The target is serine acetyltransferase from Mycobacteriales, taken here as this sequence: MIPERIWLTSIRLHRRGLHRCARILKAVNAVAFSTALPPEADVADDVVLWHHGMGVVIHPDTTIGRGVQIAHGVTVAAGAPHAGSGMGVVVEDGVTIGAGACIIPKEGYGLTLGRGCVVGANAVVTKDVPPGAVAVGPGADIRQRTPRTLD

The starting design is a 78-residue minibinder: DEHDGQVIIFLKDEDGNPKIIVFQYKDGVVKLVNADDDEIEVFDDETFSEENIEKYKKIAKEKYPDAEIVMVIVDEDQ

The site is a mostly helical surface. The target's Ile6, Leu13, Leu18, Cys21, Ile24, Leu25 and Val28 form a hydrophobic patch, accompanied by positively charged Arg5, Arg12, Arg16 and Arg20. The binder lays its strands and loops across this surface.

All structures and outcomes here are computed, and none has been confirmed by experiment. Each variant is built on the best design so far, the current lead, and compared with it.

## Positions 32 and 33

What do p.Leu32Met and p.Val33Tyr do in the binder's third strand? Leu32 has no steady contact with the target, while Val33 rests against the target's Arg16 and Leu18.

The variant is a better predicted binder and becomes the current lead. Met32 stays out of the interface, and Tyr33 meets the same two residues as valine. Its broad ring may cover them more fully, although the effects of the two mutations cannot be separated.

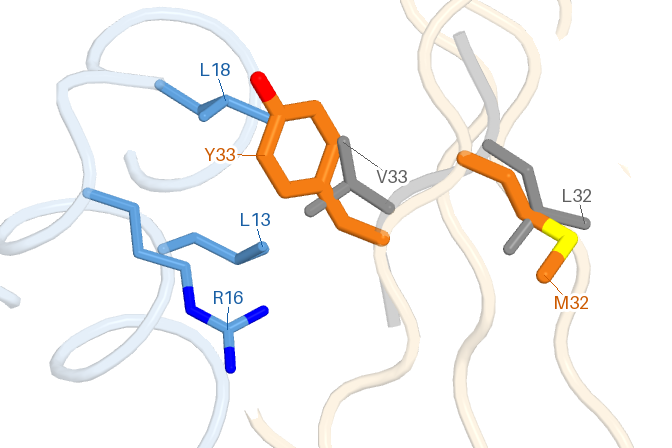
The p.Val33Tyr and p.Leu32Met mutations, with old side chains in gray, new ones in orange, and the target's Leu13, Arg16 and Leu18 in blue. Throughout, dashed lines are the polar contacts of just the one model drawn; the text counts only contacts that most of the models share.

## Position 75

Asp75, in the binder's fifth strand, forms a salt bridge with the target's Arg20 and touches its Ile24. How does p.Asp75His fare?

The modelled interaction gets weaker, so aspartate stays. The variant cannot be placed reliably on the target, but a mostly neutral histidine would be expected to lose the attraction to arginine.

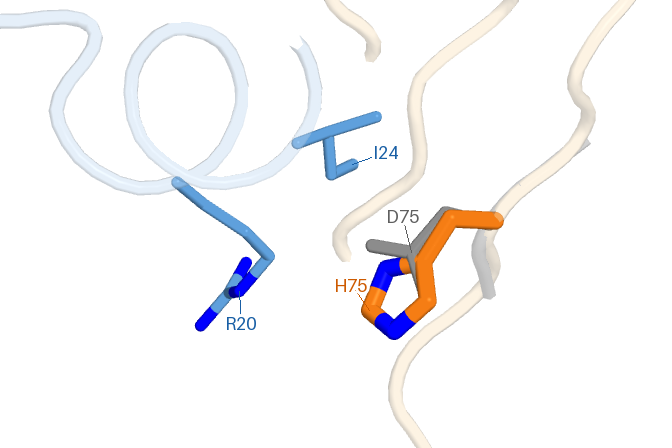
The p.Asp75His mutation beside the target's Arg20 and Ile24.

## Position 71

On the same strand, Met71 leans against the target's Val28. What follows from p.Met71Asp?

This is a much poorer predicted binder, with no dependable binding geometry. A short, charged side chain is probably a bad partner for valine, which offers nothing to replace the water around a carboxylate.

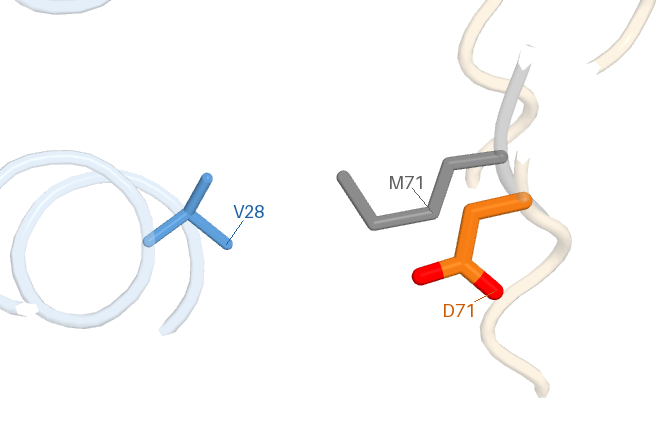
The p.Met71Asp mutation with the target's Val28.

## Position 16

Gly16, in the binder's second strand, makes no lasting contact with the target. Does p.Gly16Ile make a difference?

The modelled interaction gets much weaker, and the arrangement of the complex is uncertain. Contacts do not explain this. Glycine may allow a backbone shape that branched isoleucine cannot adopt.

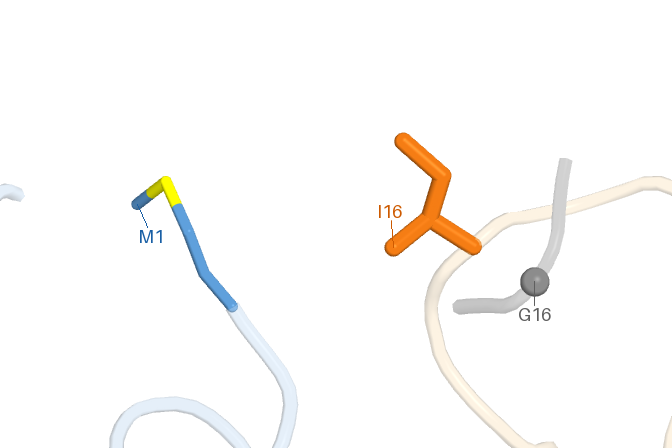
The p.Gly16Ile mutation with the target's Met1.

## Positions 22 and 38

The binder's Val22 touches the target's Leu13 and Cys21, and its fourth-strand Asp38 forms a salt bridge with the target's Arg16. What happens with p.Val22Ile and p.Asp38Trp?

Predicted binding is about the same, and neither mutation is kept. Ile22 retains only Leu13. Trp38 spreads over the target's Thr9, Arg12, Leu13 and Arg16, with a backbone hydrogen bond to Arg16. The added surface may offset the lost salt bridge and Cys21 contact.

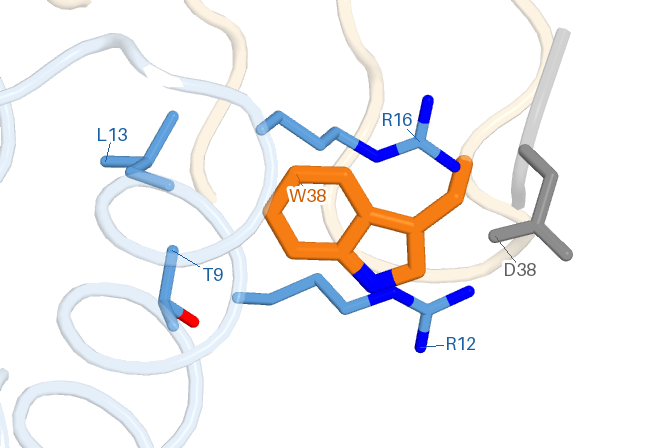
The p.Asp38Trp mutation with the target's Thr9, Arg12, Leu13 and Arg16.

## Position 35

What is the effect of p.Ala35Tyr, in a binder loop where alanine sits against the target's Thr9?

The result is a much poorer predicted binder that finds no clear placement. There may be too little room beside the helix for an aromatic ring.

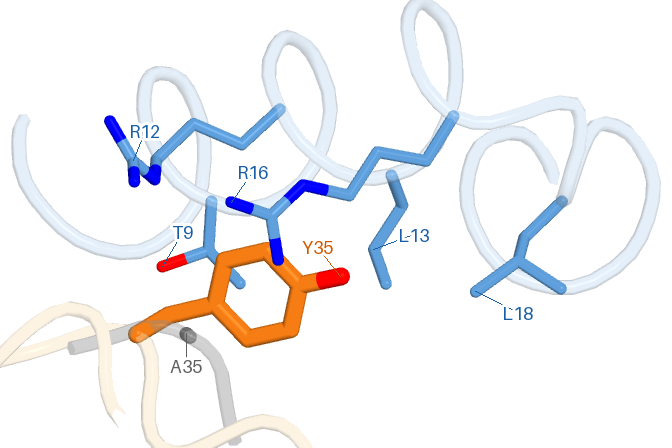
The p.Ala35Tyr mutation with the target's Thr9, Arg12, Leu13, Arg16 and Leu18.

## Positions 33 and 34

The binder's Tyr33 lies on the target's Arg16 and Leu18, while neighbouring Asn34 has no steady partner in the current lead. How do p.Tyr33Val and p.Asn34Lys work together?

The modelled interaction gets weaker. Val33 keeps both contacts and Lys34 makes a backbone hydrogen bond to Arg16, but the binder's Ile20 loses the target's Ile6. Either removing the ring or adding positive charge near arginine could be responsible.

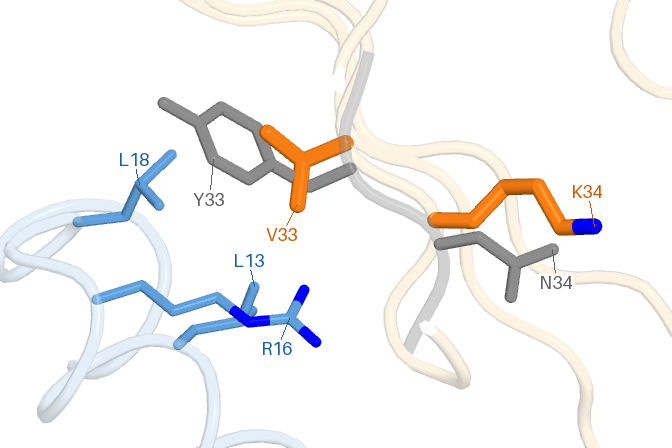
The p.Tyr33Val and p.Asn34Lys mutations near the target's Leu13, Arg16 and Leu18.

## Position 10

Phe10, in the binder's first strand, covers the target's Leu25 and Val28. What does p.Phe10Val change?

It gives a poorer predicted binder. Val10 makes no steady contact, and the binder's Ile20 and Tyr33 lose the target's Ile6 and Arg16, respectively. Valine is hydrophobic too, but seems too short to reach the patch.

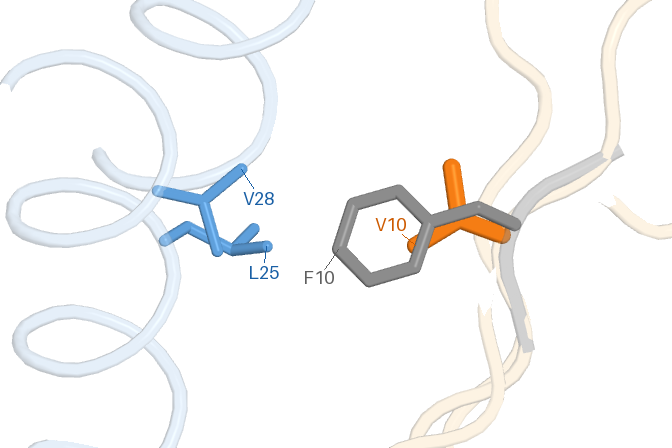
The p.Phe10Val mutation with the target's Leu25 and Val28.

## Position 33

How does p.Tyr33Met play out, replacing the binder's ring over the target's Arg16 and Leu18 with a flexible chain?

The modelled interaction gets much weaker, leaving no trustworthy contacts to inspect. This single mutation shows that tyrosine matters to the prediction, perhaps because a rigid side chain holds its place better than methionine.

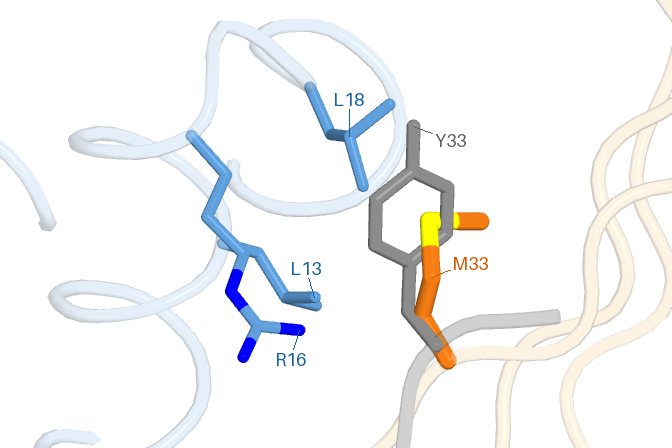
The p.Tyr33Met mutation with the target's Leu13, Arg16 and Leu18.

## Positions 20 and 36

The binder's second-strand Ile20 touches the target's Ile6 and Thr9, while its loop residue Asp36 has no regular contact. What comes of p.Ile20Val with p.Asp36Tyr?

The pair makes a much poorer predicted binder whose position is unresolved. Trimming Ile20 may loosen the packing, or tyrosine may disturb the loop and remove useful negative charge.

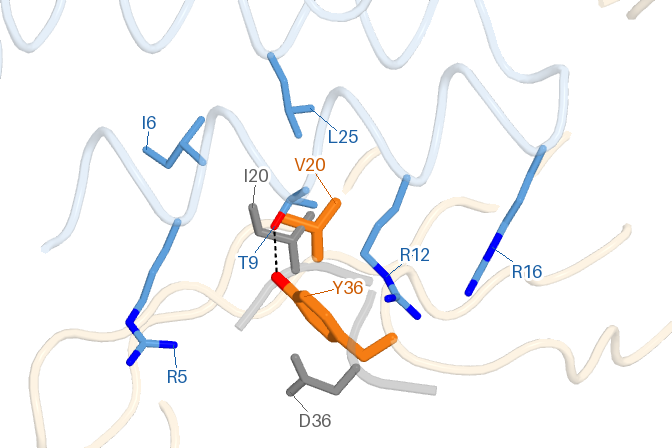
The p.Ile20Val and p.Asp36Tyr mutations amid target residues including Ile6, Thr9, Arg12 and Arg16.

## Positions 33 and 38

The binder's Tyr33 and Asp38 both engage the target's Arg16, through packing and a salt bridge respectively. What if p.Tyr33Leu is combined with p.Asp38Trp?

The modelled interaction becomes much weaker, and no convincing complex emerges. Tryptophan is tolerated alongside Ile22, which casts suspicion on leucine, but changing both partners of Arg16 at once may be the problem.

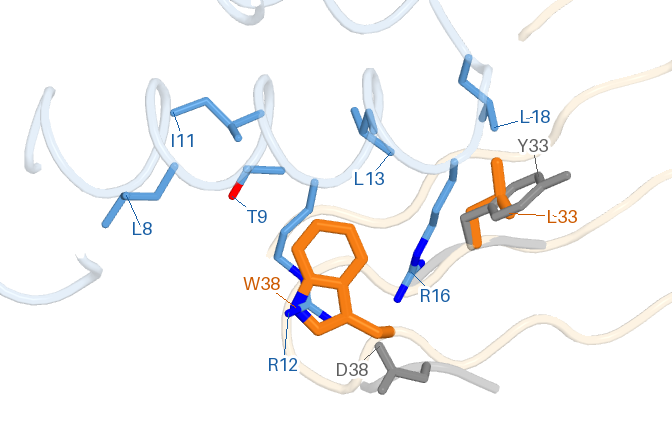
The p.Tyr33Leu and p.Asp38Trp variant laid onto the earlier design's pose, with target residues including Arg12, Leu13, Arg16 and Leu18.

## Positions 6 and 38

The binder's first-strand Gln6 touches the target's Cys21, and its Asp38 pairs with the target's Arg16. Where do p.Gln6Glu and p.Asp38Trp take the design?

It becomes a much poorer predicted binder with an uncertain orientation. Glutamate may bury a charge near Cys21 just as the salt bridge is lost, though neither mutation is tested alone.

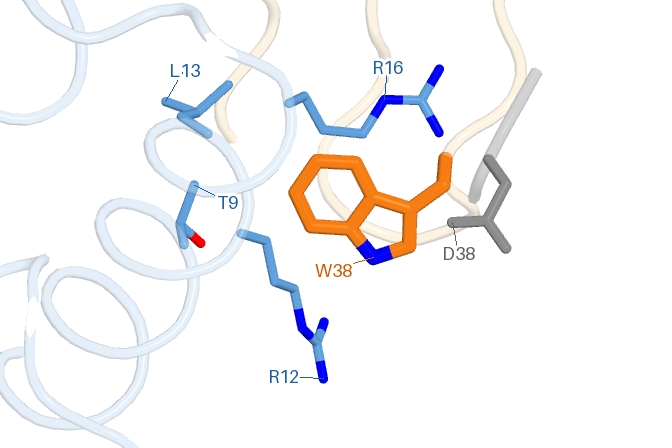
The p.Asp38Trp mutation beside the target's Thr9, Arg12, Leu13 and Arg16.

## Positions 10 and 34

What about p.Phe10Asp with p.Asn34Ile? The binder's Phe10 rests on the target's Leu25 and Val28, while its Asn34 has no consistent contact.

The modelled interaction gets much weaker, and the new contacts cannot be read with confidence. Putting a charge against hydrophobic residues is the likely cost, in keeping with the earlier loss of this ring, but Ile34 may contribute.

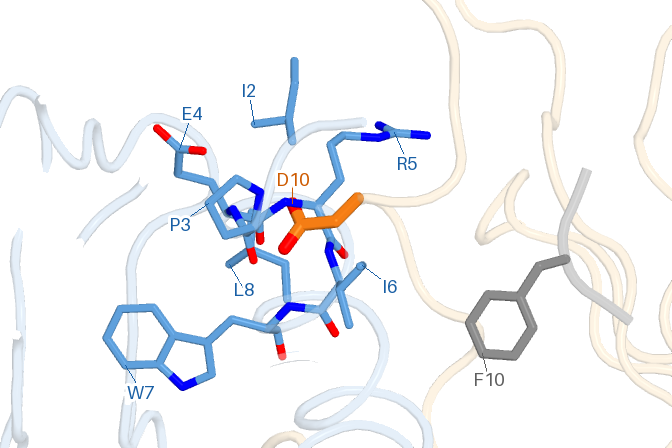
The variant carrying p.Phe10Asp laid onto the earlier design's pose, with the target's Ile2 through Leu8.

## Alanine at position 6

What does p.Gln6Ala do where the binder's glutamine meets the target's Cys21?

This variant is a much better predicted binder and becomes the current lead. Ala6 only grazes the target's Arg20, Cys21 and Ile24. However, the binder's Gln24 now lies against Arg20 and hydrogen-bonds to the backbone of Arg20 and Cys21, while its Tyr33 loses the target's Arg16. The smaller side chain appears to make room for a neighbour to form better contacts.

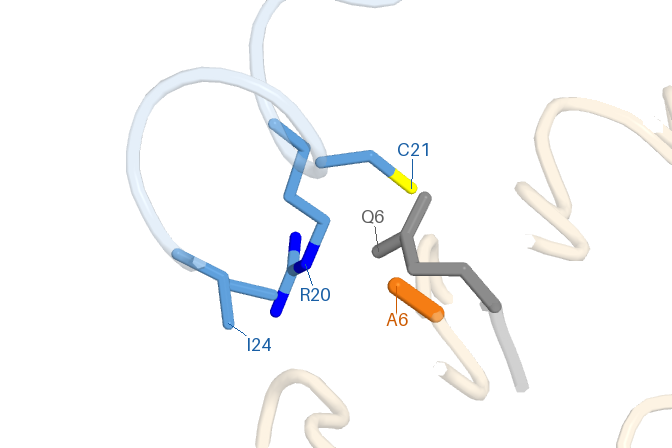
The p.Gln6Ala mutation with the target's Arg20, Cys21 and Ile24.

## Position 39

Glu39, in the binder's fourth strand, just brushes the target's Arg16. How does p.Glu39Asp, the same charge on a shorter chain, compare?

The modelled interaction gets weaker. Asp39 has no steady contact, the binder's Gln24 lets go of the target's Arg20, and the binder's Ile8 leaves the target's Leu25. The binder does regain Tyr33's contact with Arg16 and add backbone hydrogen bonds from Asp37 to the target's Arg12 and Arg16. This looks like a shift toward Arg16 at the expense of more valuable contacts.

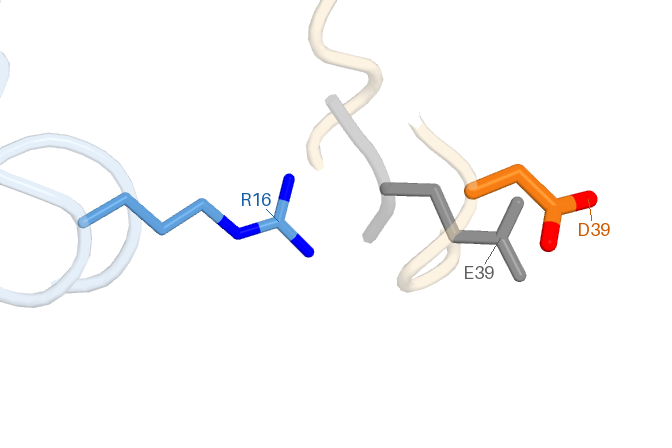
The p.Glu39Asp mutation with the target's Arg16.

## Leucine at position 6

The binder's Ala6 makes only light contact with the target's Arg20, Cys21 and Ile24. What does p.Ala6Leu bring?

It yields a much poorer predicted binder. Leu6 sits against Arg20 and Cys21, and the binder's Ile20 and Asp37 gain contacts with the target's Leu25 and Arg16, respectively. But the binder's Gln24 loses its packing on Arg20 and its hydrogen bonds to the target backbone, supporting the idea that bulk at position 6 crowds it out.

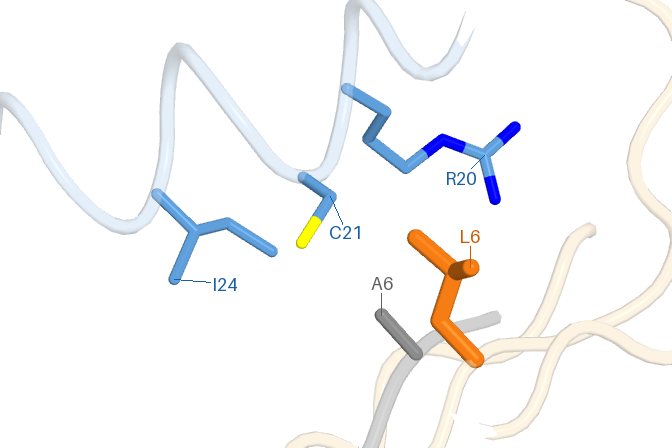
The p.Ala6Leu mutation with the target's Arg20, Cys21 and Ile24.

## Positions 22 and 25

In the binder's second strand, Val22 touches the target's Leu13 and Cys21, while Tyr25 makes no steady contact. What is the result of p.Val22Ala with p.Tyr25Lys?

The modelled interaction gets stronger, and both mutations are kept. Ala22 retains both partners, and Lys25 stays clear of the target. The binder's Ile20 gains the target's Leu25, while the binder's Ile40 loses the target's Leu18. Alanine may let the strand settle closer, but lysine's share is unknown.

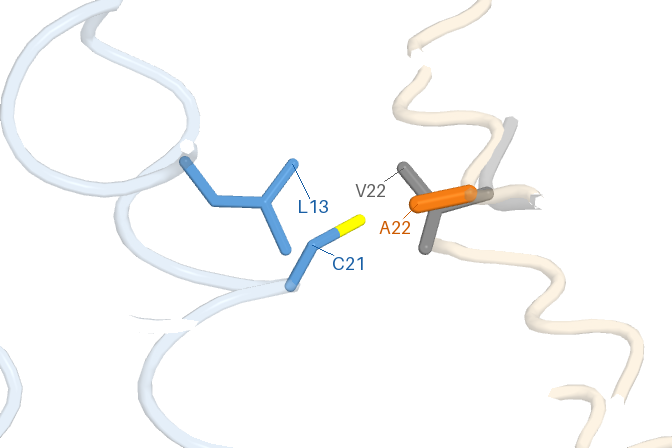
The p.Val22Ala mutation with the target's Leu13 and Cys21.

## What the predictions favor

The best design overall is: DEHDGAVIIFLKDEDGNPKIIAFQKKDGVVKMYNADDDEIEVFDDETFSEENIEKYKKIAKEKYPDAEIVMVIVDEDQ

It carries p.Gln6Ala, p.Val22Ala, p.Tyr25Lys, p.Leu32Met and p.Val33Tyr. It is a much better predicted binder than the starting design, with a confidently modelled interface.

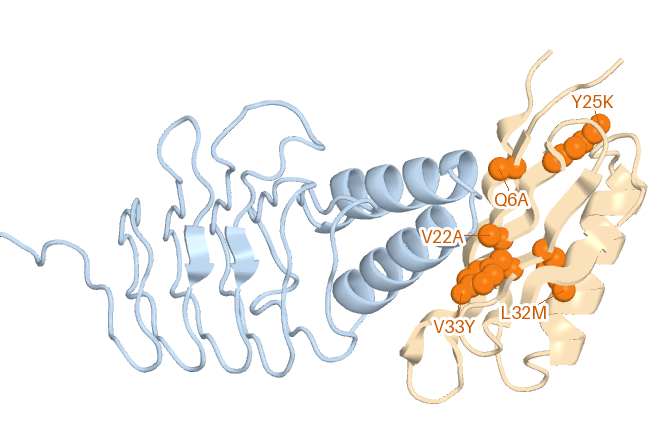
The whole final complex, with the target in pale blue, the binder in pale orange and the side chains that differ from the start as orange spheres.

The predictions favor a hydrophobic binder face, with Ile8, Phe10 and Ile20 covering the target's patch from Ile6 to Val28. They also favor tyrosine at binder position 33, which ends up against the target's Arg12, Leu13, Arg16 and Leu18. Acidic side chains suit the edges, where the binder's Asp38 pairs with the target's Arg16, and the binder's Asp75 and Asp77 with the target's Arg20.

Small binder residues matter too. Alanine is preferred at position 6, apparently so that Gln24 can reach the target's backbone. It also does better than tyrosine at 35 and is part of a favorable pair of mutations at 22 and 25.

In the binder, the predictions argue against bulk at 6, 16 and 35, aspartate at 10 or 71, removing the rings at 10 and 33, and giving up the charge at 75. Even shortening Glu39 has a modelled cost, so each mutation is best judged by its effect across the whole interface.